# Side-chain preferences at the interface of a nanobody with a probable Fe(2+)-trafficking protein

The target was a probable Fe(2+)-trafficking protein from Myxococcota, or possibly one domain of it, and the binder was a 126-residue nanobody.

Target sequence: MARNVTCIKLGREAEGLEKPPFKGDLGQRVFDNVSKDAWRMWLEHSKMLINEYRLDLTSEQGQRIWMTELEKYFWGDGSELPPEFQPKG

Starting nanobody: QVQLQESGGGLVAAGGSLRLSCAASGNTSSIFITGWYRQAPGKERELVASILDDGGTNYADSVKGRFTISRDNAKNTVYLAMASLKPEDTAVYYCAAILLLPSGDADDDYIFSLYWGQGTQVTVSS

Here is the predicted structure of the unmutated complex.
């Protein structure tokens, strides 16, 4: 029986990942809030980013950029924070 | 869960051509990106070219127009065709694969993994 999450991208309960995709707070946040289907959507989106930015995912900088764009994809404008109380910059 | 074997390196005169091969075995269906990297003496390793599982390709500016990355899915092999070779292309060339593993693999803490080949030497004589 697979675990479910309330998927932030789909806006509904869906099957979650079995493990975090990577170490750290963002990996845990994905594990807690992103379904398998939404993760697949991100992977497809990320291919365009890899091509546009010519990312080297074996490098620290390439991984950092990829993870930054991942965070924007799911939480882009800080949607997990109260909107009226999120200051600019 | 993936082994990579490079071949095709060697000594070639400037202006010549070589074709490198990176044969993958194991869980090859999980490969997201395959890339060729090179490291010249005294320099940091650099990305040369990469190919995504959907066929999208990228090239370093220094090799664009001279090198071509391609994939033969039937052979699970990625190629780097190198033409108009220059002495500055001299380096050890490495194949790397990034896998996005299936959820639930008991032996991995994470679903994102990186594998390297052992490298093949390319030497371009002037």
């Amino acid at each position: 029986m697979a675990r479910n999450v309330t998927c932030i991208k789909l806006g509904r309960e869906a099957e979650g990942l079995e493990k975090p995709p990577f170490k750290g707070d963002l990996g845990q946040r994905v594990f807690d809030n992103v379904s398998k289907d939404a993760w697949r959507m991100w992977l497809e989106h990320s291919k365009m980013l890899i091509n546009e930015y010519r990312l080297d995912l074996t490098s620290e900088q390439g991984q950092r950029i990829w993870m930054t764009e991942l965070e924007k994809y799911f939480w882009g404008d800080g949607s997990e924070l109260p909107p009226e109380f999120q200051p600019k910059g | 869960q993936v082994q990579l074997q490079e071949s095709g390196g060697g000594l070639v005169a400037a202006g010549g051509s070589l074709r490198l091969s990176c044969a993958a075995s194991g869980n090859t269906s999980s490969i997201f990106i395959t890339g060729w990297y090179r490291q010249a003496p005294g320099k940091e390793r650099e990305l040369v070219a990469s190919i995504l599982d959907d066929g999208g390709t990228n090239y370093a500016d220094s090799v664009k127009g001279r090198f071509t990355i391609s994939r033969d899915n039937a052979k699970n092999t990625v190629y780097l065709a190198m033409a108009s070779l220059k002495p500055e292309d001299t380096a050890v060339y490495y194949c790397a694969a990034i896998l996005l593993l299936p959820s639930g693999d008991a032996d991995d803490d994470y679903i994102f993994s990186l594998y390297w080949g052992q490298g093949t030497q390319v030497t371009v004589s002037s």

The site on the target comprised helical stretches at L43–N51 and E60–M67, the R54–T58 loop between them, and a separate loop at K19–K23. Residues were numbered sequentially along each chain, without an antibody scheme. All structures and effects on binding were computed, and none was measured. Each mutant was compared with the template, the best design up to that point. Substitutions always refer to the binder.

## The CDRs across the site

The first mutant was F32I/D53Y/D108Y/L114R. In the template, F32 of CDR1 lay against target K47 and I50, and D53 of CDR2 formed a salt bridge with target K47. In CDR3, D108 hydrogen-bonded to target K19 through the backbone, and L114 touched target T58. The mutant was predicted to be a far weaker binder than the template. It could not be placed reliably on the target, so no individual substitution could be blamed.

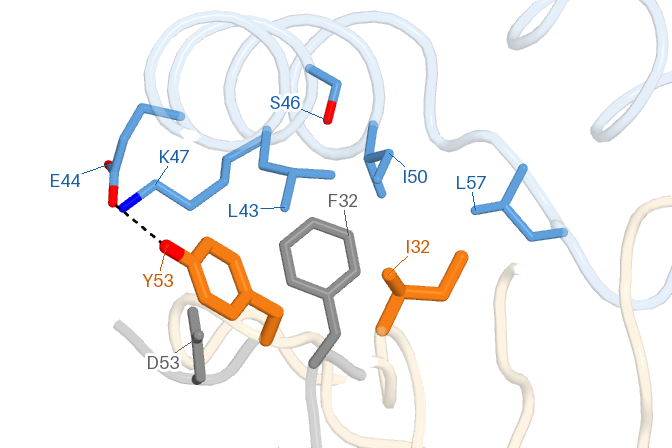
F32I and D53Y near target L43, K47, I50 and L57, with old side chains gray, new ones orange and target residues blue. The close-ups each come from a single predicted structure, whose polar contacts are dashed; a bond that most other predictions lack is treated as absent in the text.

F32I was then made alone, replacing the ring beside target K47 and I50. Predicted binding strength was lower than for the template. Isoleucine reached only K47, and framework D61 lost its salt bridge with target R54. The shorter, branched side chain probably covered this helix less well than a flat ring.

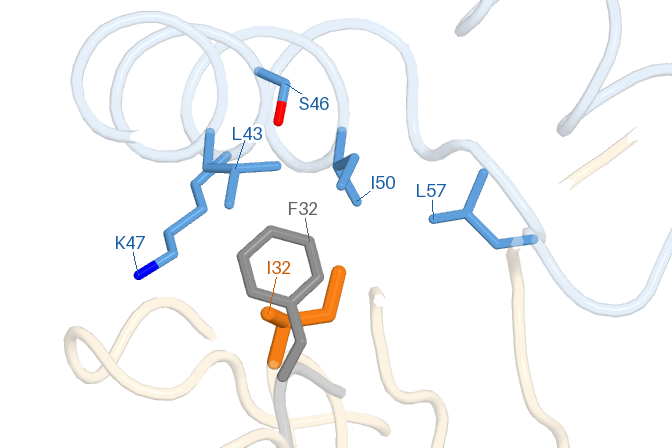
F32I beside target L43, K47, I50 and L57.

N58K/A106G/Y110T/F112W changed one CDR2 and three CDR3 positions. Binder N58 had grazed target I50, N51 and R54, and A106 had grazed target K19, while Y110 rested along target P20–K23 and F112 on target L57. With these substitutions, the binder was modelled to bind far less tightly. No dependable pose emerged, leaving the cause unresolved.

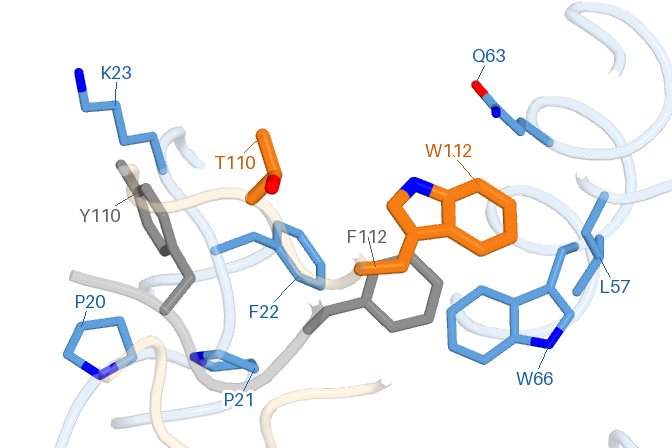
F112W and Y110T with target P20–K23, L57, Q63 and W66.

L52F/I111P altered a CDR2 leucine lying on target K47 and I50 and a CDR3 isoleucine lying on target P21 and W39. The prediction indicated a gain in affinity, and the mutant became the template. F52 extended to target N51, and P111 added target F22 and W66. Binder D54 also gained a salt bridge with target K47, and Y110 moved onto target Q63. Proline may have stiffened CDR3 while fitting against the aromatic rings, and phenylalanine may have covered more helix, but their contributions were not separated.

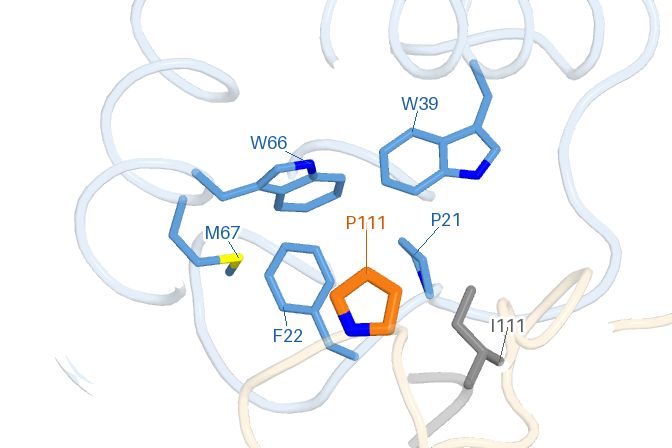
I111P near target P21, F22, W39, W66 and M67, with the old binder laid onto the new pose.

## The helix around K47

F32R replaced the CDR1 phenylalanine, which in this template leaned on target K47. Binding was expected to fall sharply. Arginine still touched K47 but brought a positive charge beside it, and binder D54 lost its salt bridge to that lysine. New backbone hydrogen bonds from CDR3 did not compensate. Repulsion probably played a part, although the neutral isoleucine had also fared poorly, suggesting that the ring itself mattered.

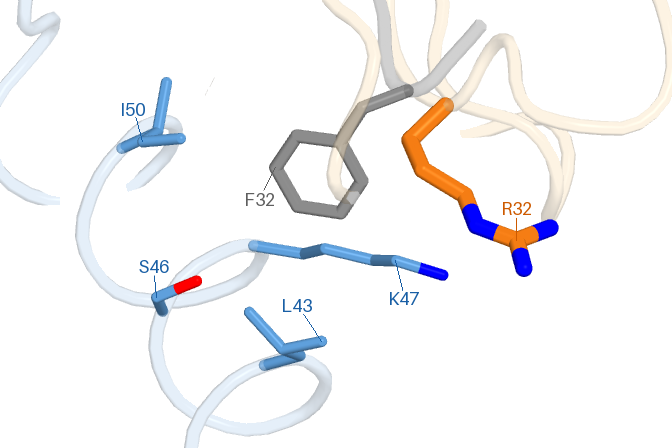
F32R among target L43, S46, K47 and I50.

## CDR3 between the K19–K23 loop and the E60–M67 helix

Y59D/Y110D replaced a CDR2 tyrosine that skimmed target R54 and a CDR3 tyrosine that lay on target Q63 and M67. For predicted binding, the pair was about neutral, and the template was kept. D59 remained marginal, D110 only brushed target F22 and Q63, and F112 gained contact with Q63. The tyrosine at 110 had apparently contributed little, unless the changes offset each other.

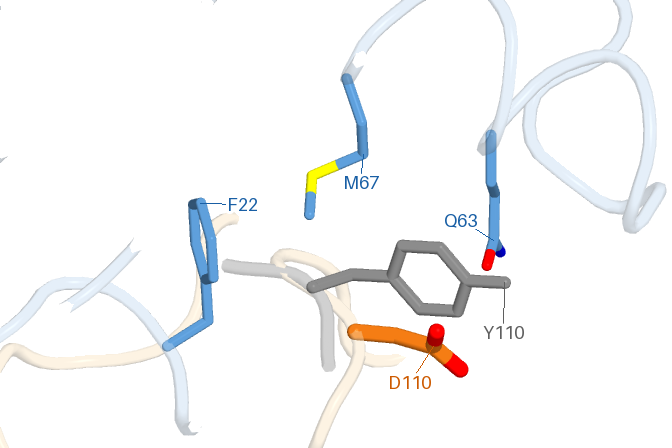
Y110D near target F22, Q63 and M67.

A106W/D109I changed two lightly engaged CDR3 residues, A106 near target P21 and D109 near target F22, K23 and M67. This mutant was predicted to bind about as well as the template and was not carried forward. W106 found no stable partner, and I109 stayed as peripheral as the aspartate. Added hydrophobic bulk seemed to offer little where it was not buried against the target.

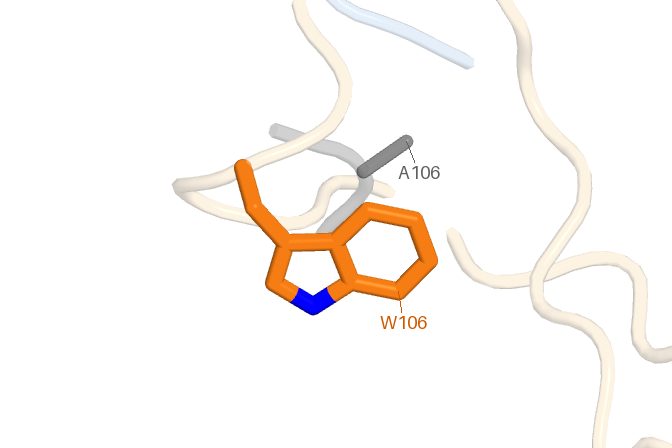
A106W, with the old binder laid onto the new pose and no target residue close enough to be drawn.

Y110L replaced only the tyrosine on target Q63 and M67. Computed binding strength was far higher than for the template, and the substitution was adopted. Leucine settled against target E60, Q63 and R64, whose side chains offer methylene groups beneath their polar ends. Around it, binder D109 formed a salt bridge with target R64, P111 reached Q63, and F112 made a backbone hydrogen bond to Q63. A compact nonpolar residue probably let this whole segment seat against the helix, which neither tyrosine nor aspartate had achieved.

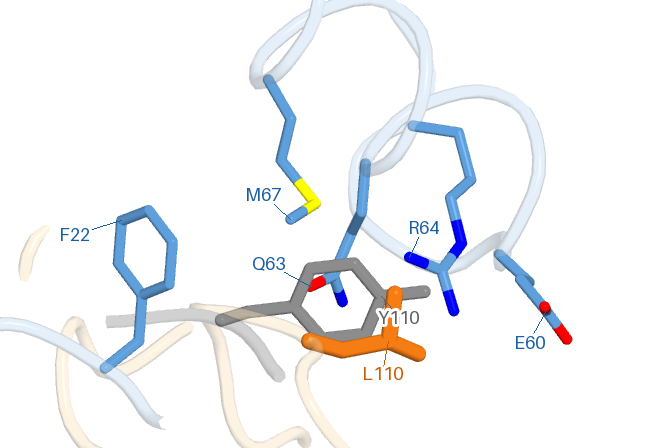
Y110L with target F22, E60, Q63, R64 and M67.

I98V/P102T/S103A/L114A lay entirely within CDR3. I98 had touched target L57 and L114 target T58, whereas P102 only grazed target P21 and S103 had no persistent partner. With these substitutions, the binder was predicted to bind more tightly, and it became the template. The smaller V98 and A114 kept their predecessors' contacts, and T102 stayed peripheral. A103 nestled against target P20, F22 and K23, with a main-chain hydrogen bond to P20, and framework Y37 formed a hydrogen bond to target D56. Smaller side chains may have allowed a closer approach, but no substitution was isolated.

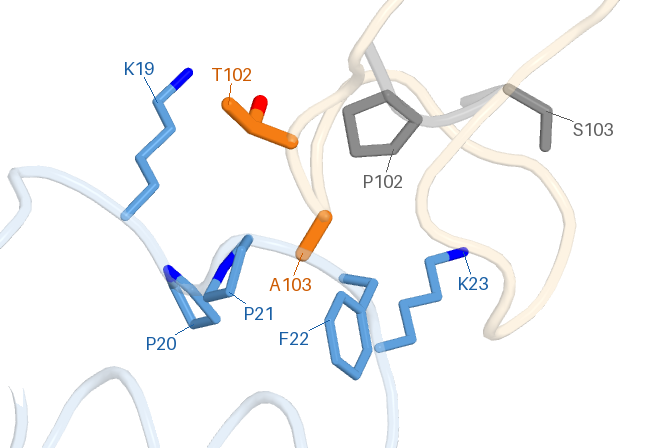
S103A and P102T beside target K19–K23, with the old binder laid onto the new pose.

T102A/D107N/L110F/F112L changed two residues at the fringe of the target's K19–K23 loop, together with L110, on target E60, Q63 and R64, and F112, on target L57, Q63 and W66. The prediction pointed to a large loss of affinity. L112 preserved the contacts of phenylalanine, but F110 merely brushed Q63, and A102 and N107 had no steady partners. Binder D109 lost its salt bridge with target R64. A poorly fitting ring at 110 was a plausible cause, though not a demonstrated one.

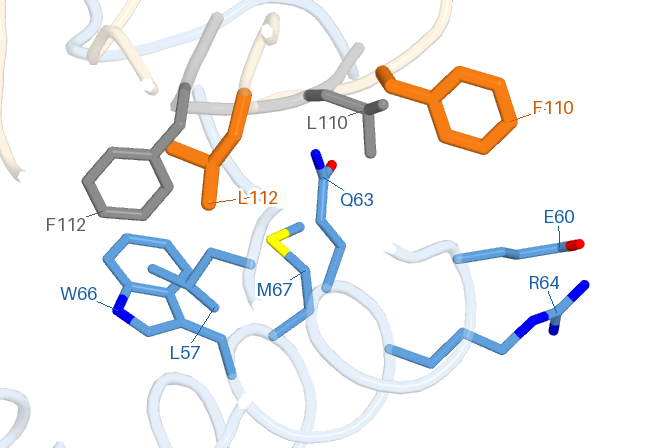
F112L and L110F with target L57, E60, Q63, R64, W66 and M67.

## The basic residues K47, R64 and K23

D53S/L110K replaced the aspartate paired with target K47 and the leucine on target E60, Q63 and R64. Binding was expected to decline. S53 left the interface, while K110 touched E60 and Q63 but formed no salt bridge with the glutamate and lost R64. The bridge from binder D109 to target R64 also disappeared. Either lost ion pair could have contributed, and a lysine close to R64 may have been unfavorable.

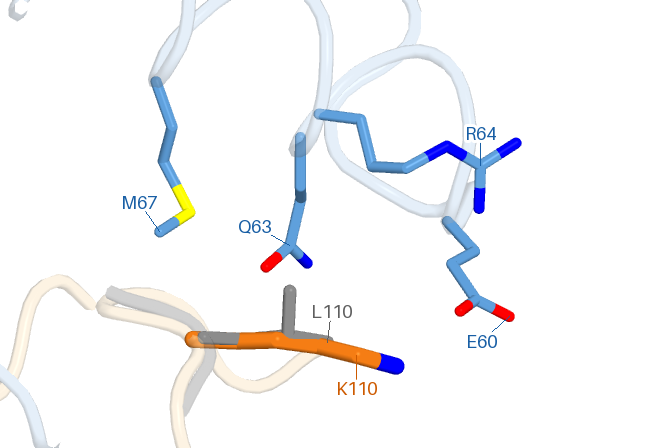
L110K beside target E60, Q63, R64 and M67.

In L100T/L101G/D108H/D109E, the original L100 had rested on target L43, and L101 and D108 had skimmed target P21 and K23, respectively. D109 had touched K23 and paired with target R64. The combination was roughly neutral for computed binding and was not retained. E109 preserved the salt bridge, and H108 made a main-chain hydrogen bond with K23. T100 and G101 had no lasting contacts, and A103 lost its hold on target P20 and F22. Those hydrophobic contacts were therefore either dispensable or compensated.

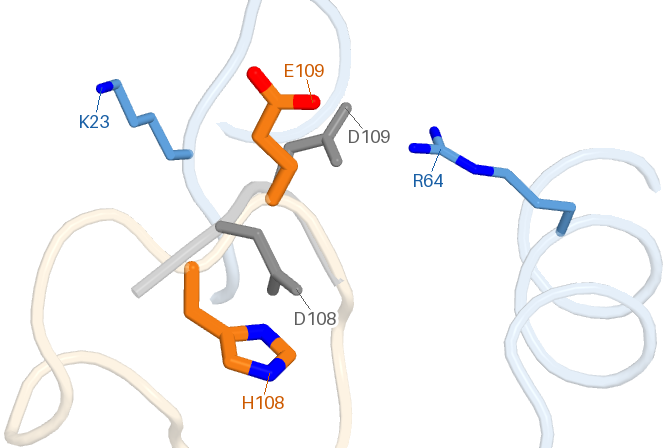
D109E and D108H near target K23 and R64.

## The surface from I50 to W66

F112W enlarged the ring that sat on target L57, Q63 and W66. The mutant was predicted to be a weaker binder than the template. Tryptophan retained those partners and the backbone hydrogen bond to Q63, while binder L100 left target L43 and I33 gained target I50 and L57. The contacts did not clearly explain the loss, although the larger ring may have displaced the loop.

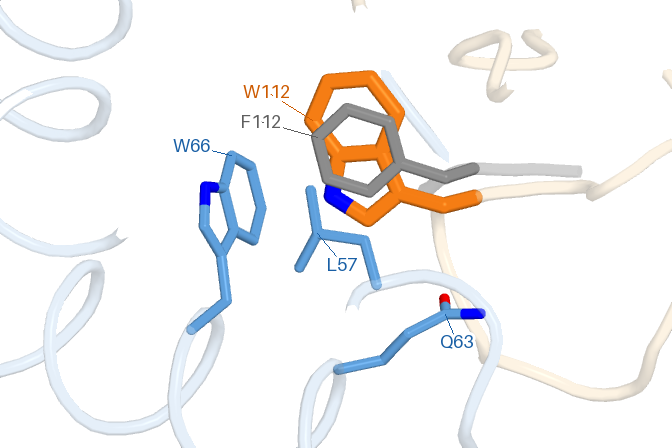
F112W against target L57, Q63 and W66.

L110Y restored tyrosine in place of the leucine on target E60, Q63 and R64. Predicted binding strength fell below that of the template. Tyrosine kept these partners, added target M67 and hydrogen-bonded to E60, but binder D109 lost target K23 and R64, and P111 lost Q63. The ring apparently made extra contacts at the expense of its neighbors.

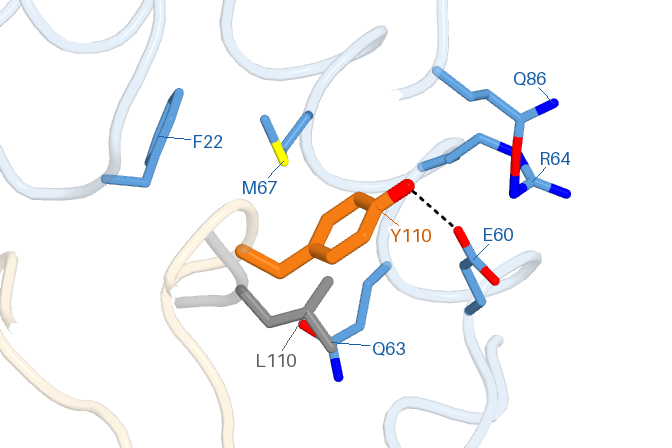
L110Y with target F22, E60, Q63, R64, M67 and Q86.

F52Y/V98E/L100D/F112H put polar groups at four hydrophobic positions. F52 had covered target K47, I50 and N51, V98 target L57, L100 target L43, and F112 target L57, Q63 and W66. With these changes, the binder was modelled to bind far less tightly. The pose shifted, E98 came close to the like charge of target D56, and H112 scarcely reached Q63. Y52 hydrogen-bonded to the backbone of target R54 and L55, and D100 paired with target K47 as D53 let go. These polar bonds probably could not repay the lost packing around target L57 and W66.

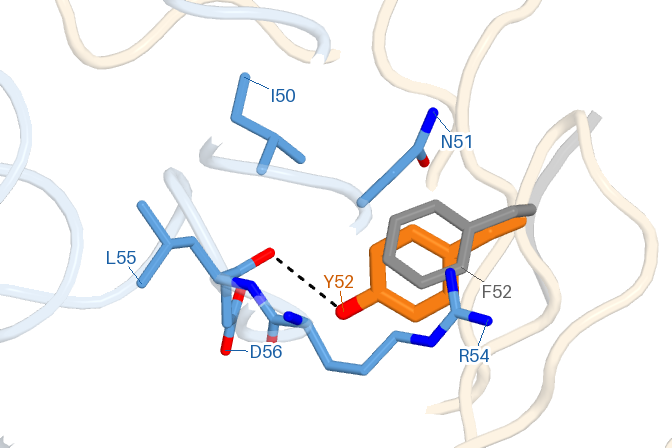
F52Y near target I50, N51, R54, L55 and D56, with the old binder laid onto the new pose.

D53Y/D54W/N58R/D108K replaced both CDR2 aspartates paired with target K47, along with N58, on target N51, and D108, at the edge of target K23. The prediction signalled a loss of affinity. Y53 barely reached K47, and W54 lay against it without a charge to pair. R58 hydrogen-bonded to the backbone of target I50 and L55, and K108 to that of K23. The missing salt bridges and the added positive charge near basic target residues probably outweighed these gains.

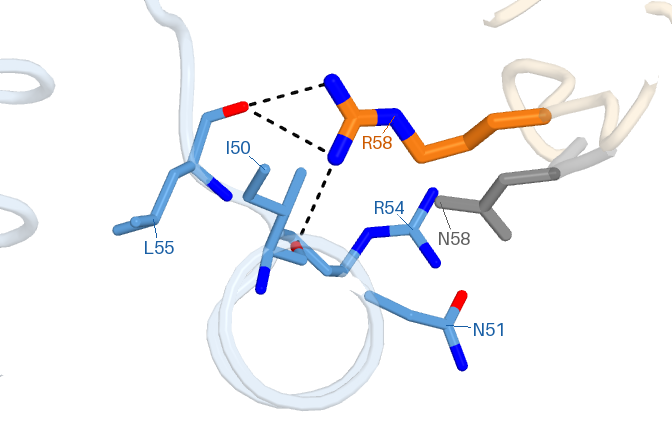
N58R beside target I50, N51, R54 and L55.

## What the predictions favored

The best design carried L52F/I98V/P102T/S103A/Y110L/I111P/L114A. It was predicted to bind far better than the starting nanobody, with a confidently modelled interface.

Best design: QVQLQESGGGLVAAGGSLRLSCAASGNTSSIFITGWYRQAPGKERELVASIFDDGGTNYADSVKGRFTISRDNAKNTVYLAMASLKPEDTAVYYCAAVLLLTAGDADDDLPFSAYWGQGTQVTVSS

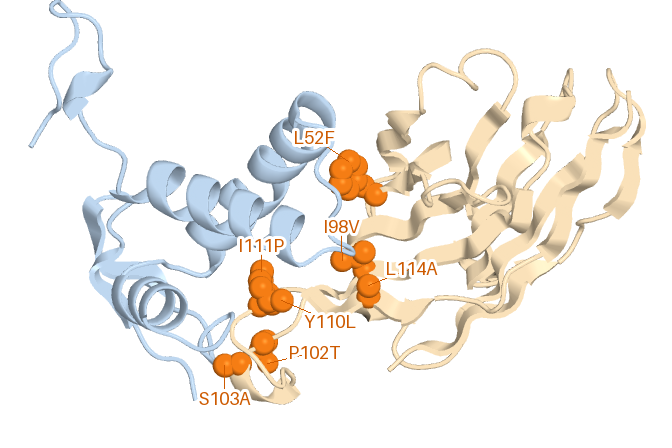
The whole final complex, with the target pale blue, the binder pale orange and side chains that differ from the start as orange spheres.

On the target helix bearing K47 and I50, the predictions favored phenylalanine at binder position 32. The best design also placed F52 there, with D53 and D54 pairing with the lysine, although these were changed only in combinations. On the other helix, the clearest preference was for leucine at 110, against target E60, Q63 and R64. It was flanked by an acidic residue at 109 for target R64, P111 against target F22 and W66, and phenylalanine rather than tryptophan at 112. Small residues at 98, 103 and 114 were favored as part of a group, and framework Y37 and W116 supported the target's D56–T58 segment.

The predictions disfavored a positive charge beside target K47, combinations that removed its acidic partners, aromatic rings at 110, and polar replacement of the residues covering target L57 and W66. Additional hydrogen bonds or bulk brought no predicted benefit when they came at the cost of neighboring packing and salt bridges.